The target is a bacterial high-potential iron-sulfur protein.

Target sequence: MSKHNSGFNAERRRFFKIGLVGAASLLLAPAFGRAAEPGKPVDEKDPMATALGYVKDAKKVDVKKFPKRAGAEGKTQFCENCQFYAKKDAKTGACQIFAGGLVAAKGWCNSWTKKA

Starting binder sequence: SKEEEIRKLKEKIRNTEKAIAILRKMARAVKDPKVRRQLRKEIRENEKELKKAKKKLEKVKASS

All structures and binding outcomes here are computed predictions, not measurements.

The first design carries N15R/K41R, and its predicted affinity is much higher than that of the start, which has no reliably modelled binding position. On binder helix 1, Arg15 lies against target Gln83 and Phe84 and hydrogen-bonds to Gln96, while Arg41 on helix 2 only grazes target Phe32 and Gly33. Arg15 is the more engaged, but neither mutation is tested alone. Both are carried forward.

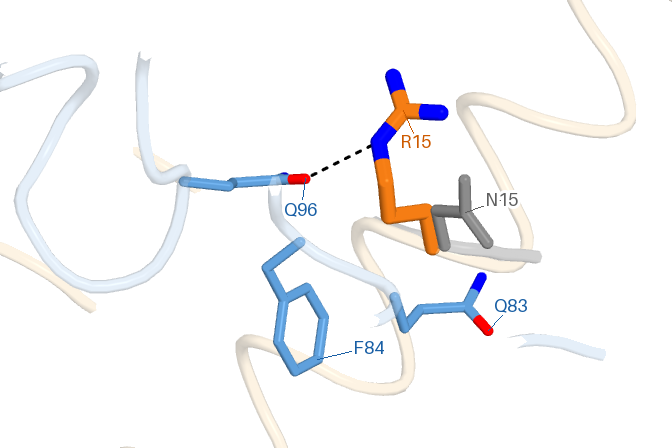
N15R beside target Gln83, Phe84 and Gln96, with the old side chain gray, the new one orange and target residues blue. Each close-up shows one of several predicted models, with close polar atoms joined by dashes; the description keeps to bonds found in a majority of the models.

Adding E42N makes computed binding go up. Glu42 on helix 2 rested against target Met48; Asn42 hydrogen-bonds to the backbone of target Ile97 and touches Ala99. Binder Leu23, Glu45 and Asn46 also gain contacts with this target loop. A short, neutral amide probably suits its backbone and nonpolar side chains better than a carboxylate does. This becomes the best design so far.

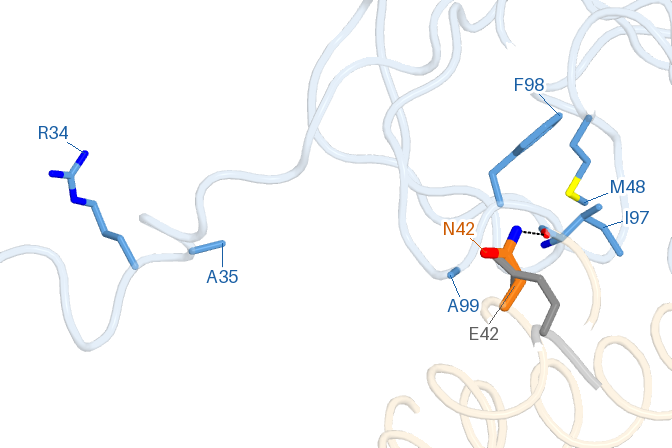
E42N with target Met48, Ile97, Phe98 and Ala99.

With R15L/A19G, predicted affinity is much lower. Binder Arg15 and Ala19 had touched target Gln83 and Phe84, respectively, and the model now cannot place the binder reliably. Leucine gives up side-chain hydrogen bonding, while glycine removes a methyl group and tends to loosen helices, so either could contribute.

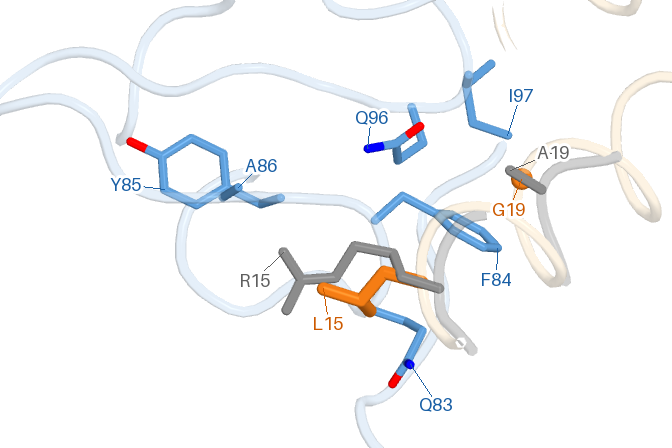
R15L/A19G overlaid on the earlier pose, near target Gln83, Phe84 and Gln96.

A19I/Q38E/L39I sends computed binding sharply down, leaving no dependable complex. Beforehand, binder Ala19 touched target Phe84, binder Gln38 and Leu39 both met target Met48, and Gln38 also hydrogen-bonded to its backbone. Crowding at position 19 or a new charge at 38 may be responsible, but the effects cannot be separated.

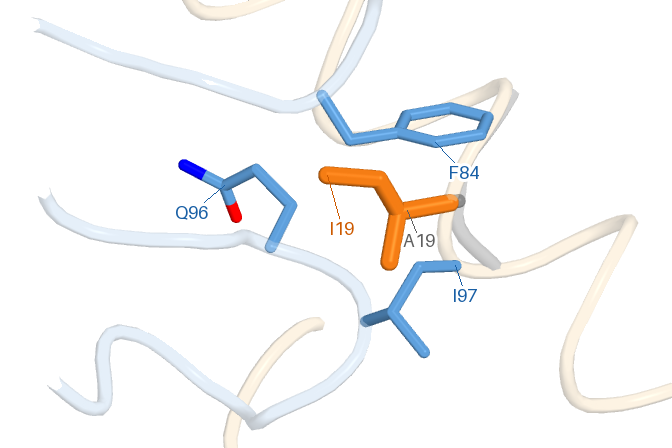
A19I overlaid on the earlier pose, near target Phe84, Gln96 and Ile97.

The E11I/R14A/N42R design has lower predicted affinity than the best design so far. Binder positions 11 and 14 make no lasting target contact before or after. Arg42 hydrogen-bonds to the backbone of target Ala36 instead of Ile97, and binder Asn46 trades its bond to the target Gln96 backbone for one to the side chain. A looser hold on this loop is plausible, though the other mutations may matter too.

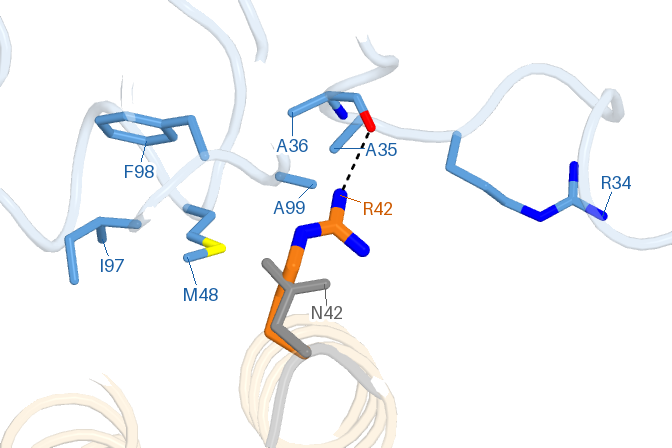
N42R in the new pose, with target Ala36, Met48, Ile97 and Ala99.

L39Y alone takes computed binding far down. Binder Tyr39 sits against target Met48 just as leucine did, so the contacts do not explain the loss. Leucine stays.

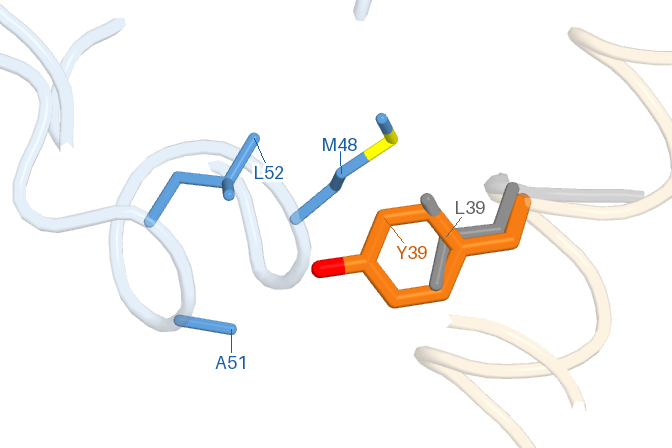
L39Y in the new pose, with target Met48, Ala51 and Leu52.

K52A leaves predicted affinity essentially unchanged. Neither lysine nor alanine at this helix 2 position makes a persistent target contact. Binder Gln38 picks up contacts with target Arg34 and Ala35 to no evident benefit, and the mutation is not kept.

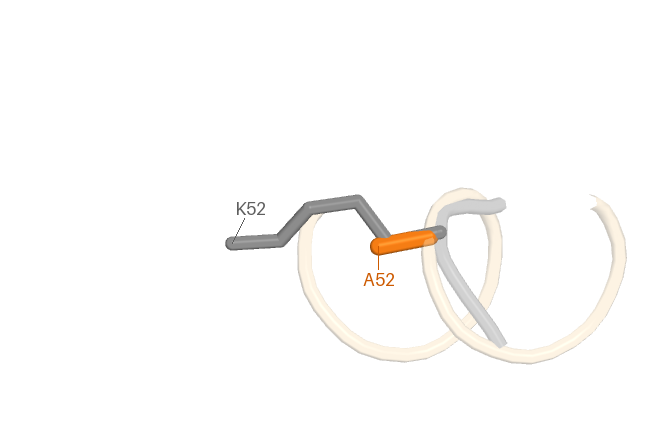
K52A in the new pose, with no target residue near enough to draw.

Computed binding goes down steeply with R15W/N42Y. Trp15 reaches target Gln83, Phe84 and Thr113, and Tyr42 meets target Ala36, Met48, Phe98 and Ala99, but the hydrogen bond to the Ile97 backbone is gone. The binder shifts, and its Lys18, Leu23 and Gln38 lose contacts. The large rings appear to gain surface at the expense of the surrounding fit.

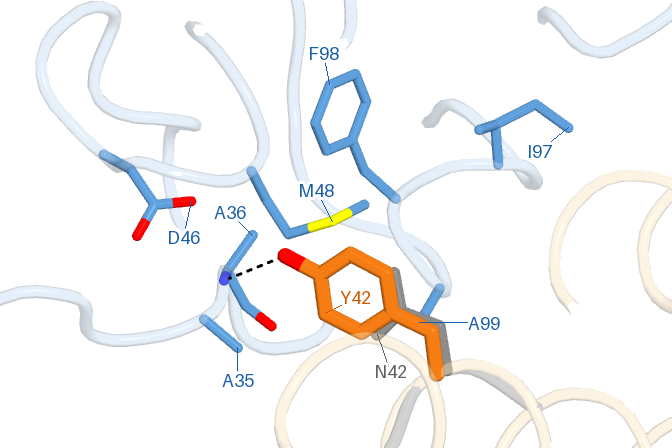
N42Y in the new pose, with target Ala36, Met48, Ile97, Phe98 and Ala99.

For N46D, predicted affinity is much lower, and no credible binding position emerges. Asn46 on helix 2 had hydrogen-bonded to the backbone of target Gln96. Aspartate is nearly the same size but is charged and lacks the amide's donor group, which suggests that this site needs a donor, a neutral side chain or both.

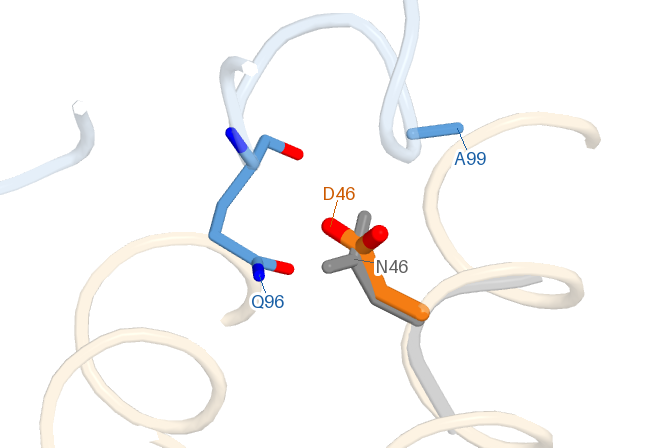
N46D overlaid on the earlier pose, near target Gln96 and Ala99.

The next design, A19S/K34W/E45M, brings computed binding far down. Ser19 still touches target Phe84 and adds a hydrogen bond to Gln96, and Trp34 keeps target Pro47 while adding Ala35. Met45, however, only brushes target Ala99, against which Glu45 had rested. That loss or the added polarity at position 19 could be costly, but neither is isolated.

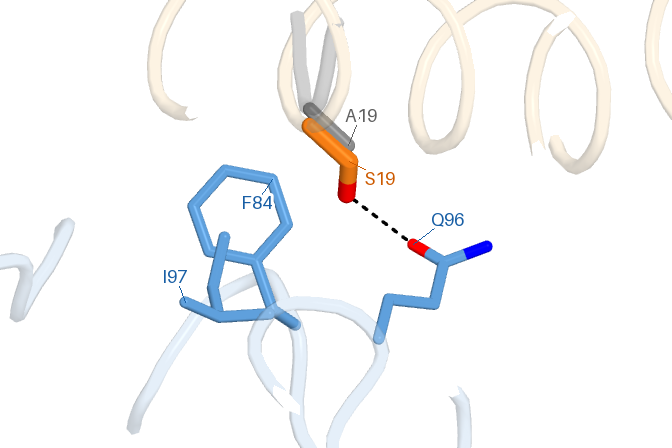
A19S in the new pose, with target Phe84, Gln96 and Ile97.

With I22M/M26L/L39Y, predicted affinity is much higher. On helix 1, Met22 keeps the contact with target Phe84 and extends to Ile97, while Leu26 takes over methionine's contact with target Leu52. Tyr39 now spans target Met48 and Leu52, and binder Asn46 gains a hydrogen bond to the target Gln96 side chain. Because L39Y alone was strongly unfavorable, its effect seems to depend on one or both partners, perhaps through a better joint fit on this hydrophobic surface. All three mutations join the best design so far.

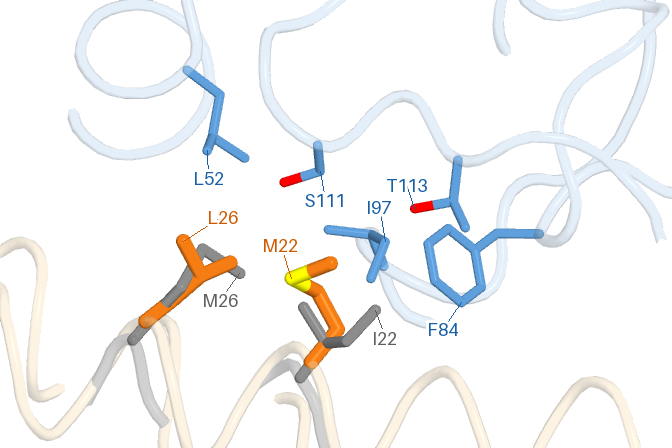
I22M/M26L with target Leu52, Phe84 and Ile97.

On this background, A19V makes computed binding go down sharply. Valine keeps alanine's contacts with target Phe84 and Gln96 and adds Ile97, but binder Met22 and Leu23 both lose Ile97. The branched side chain probably disturbs its neighbors' packing.

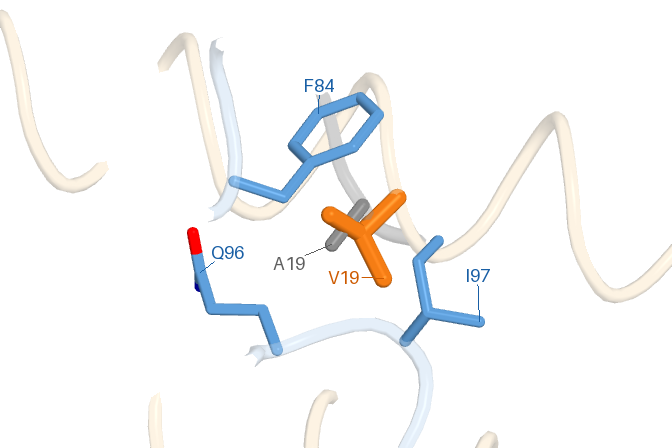
A19V with target Phe84, Gln96 and Ile97.

A19F gives much lower predicted affinity, and the binder has no well-defined place on the target. The space that alanine occupies against target Phe84 and Gln96 is probably too tight for an aromatic ring.

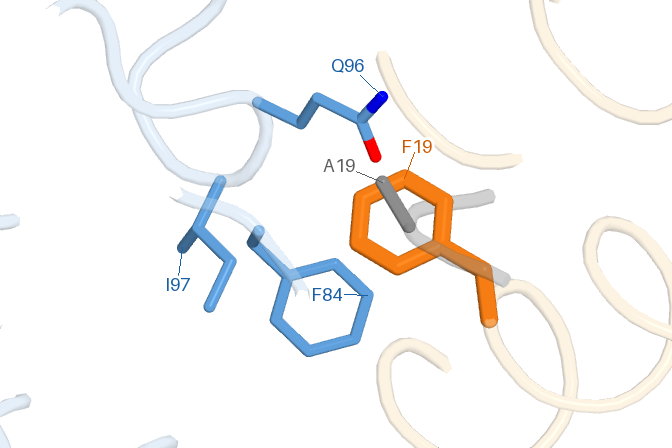
A19F with target Phe84, Gln96 and Ile97.

Computed binding goes down with Y39E. Tyr39 had covered target Met48 and Leu52, whereas Glu39 hydrogen-bonds to target Ser111 in a different binding arrangement. A carboxylate is likely a poor partner for the two nonpolar side chains.

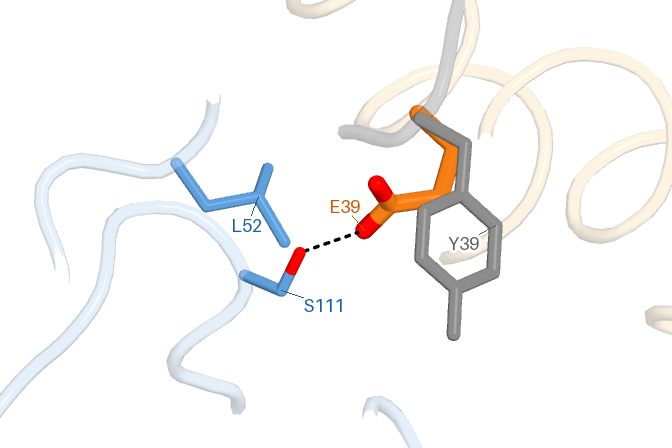
Y39E in the new pose, with target Leu52 and Ser111.

For K18A/A19F, predicted affinity is far lower, with no reliable complex. The design removes the binder lysine that touched target Gln83 and enlarges the residue facing target Phe84 and Gln96. A19F alone has the same effect, so little can be inferred about Lys18.

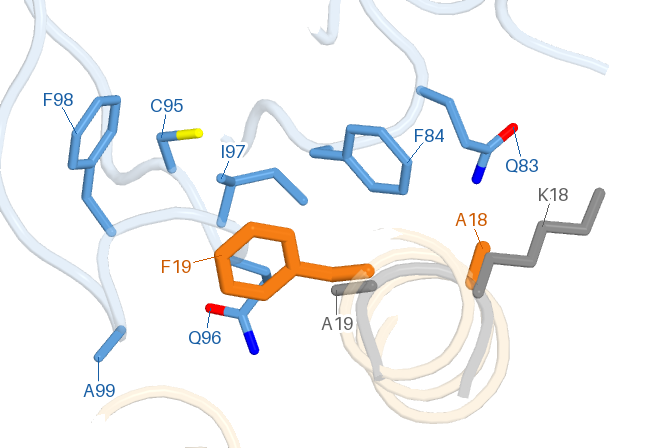
K18A/A19F overlaid on the earlier pose, near target Gln83, Phe84, Gln96 and Ile97.

R15N/Q38L holds computed binding about level. Asn15 hydrogen-bonds to target Gln83 in place of arginine's broader packing. Leu38 cannot make glutamine's bond to the target Met48 backbone, but still touches Pro47 and Met48 and adds Ala35. Either both positions are tolerant or the mutations offset each other. Neither is kept.

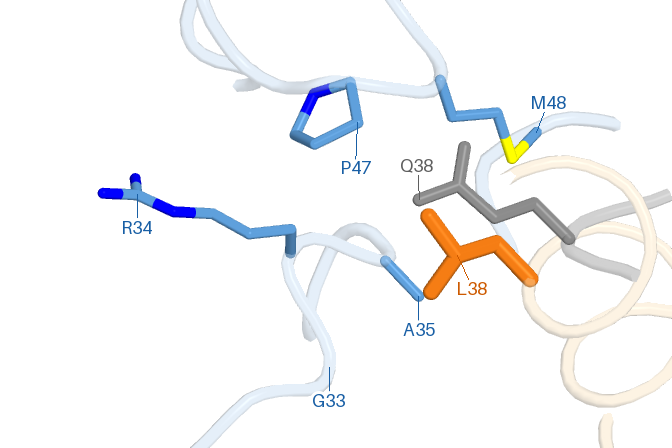
Q38L with target Ala35, Pro47 and Met48.

A19L leaves predicted affinity much lower. Leucine touches target Phe84 and Gln96 as alanine did, but binder Arg15 loses both residues and binder Thr16 loses its hydrogen bond to Gln96. Extra bulk here again seems to displace neighboring contacts.

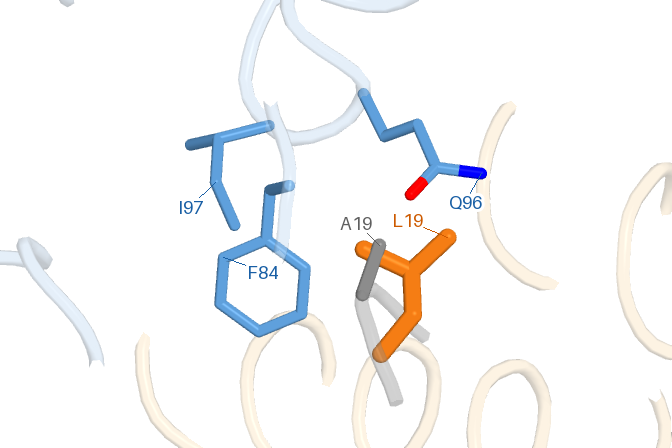
A19L with target Phe84, Gln96 and Ile97.

The best design overall carries N15R/I22M/M26L/L39Y/K41R/E42N, with a confidently modelled interface and much higher predicted affinity than the start.

Final binder sequence: SKEEEIRKLKEKIRRTEKAIAMLRKLARAVKDPKVRRQYRRNIRENEKELKKAKKKLEKVKASS

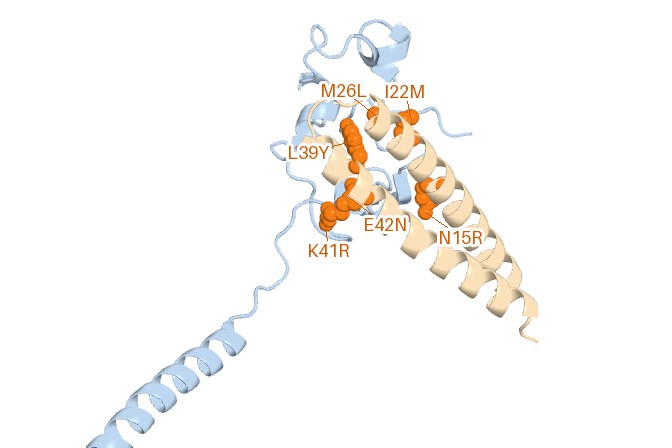
The whole final complex, with the target pale blue, the binder pale orange and side chains that differ from the start as orange spheres.

The predictions favor a binder that combines hydrophobic packing with hydrogen bonds to the target's loop backbone. Binder Met22 and Leu23 together cover target Phe84 and Ile97, while binder Leu26, Val35 and Tyr39 cover the target helix bearing Pro47, Met48, Ala51 and Leu52. Tyrosine at 39 is favored only alongside I22M/M26L, and glutamate is disfavored there. Binder positions 42 and 46 do best with asparagine, a short, neutral amide that bonds to the backbone of target Ile97 and Gln96, respectively. Acidic residues are best avoided at both, and probably large ones at 42.

Binder position 19 favors alanine: valine, leucine and phenylalanine each lower predicted affinity greatly, as do the combinations containing glycine, serine or isoleucine. Positions 15 and 38 allow more freedom, with the arginine and glutamine pair faring about as well as asparagine and leucine. Added bulk is best avoided wherever it costs neighboring residues their contacts.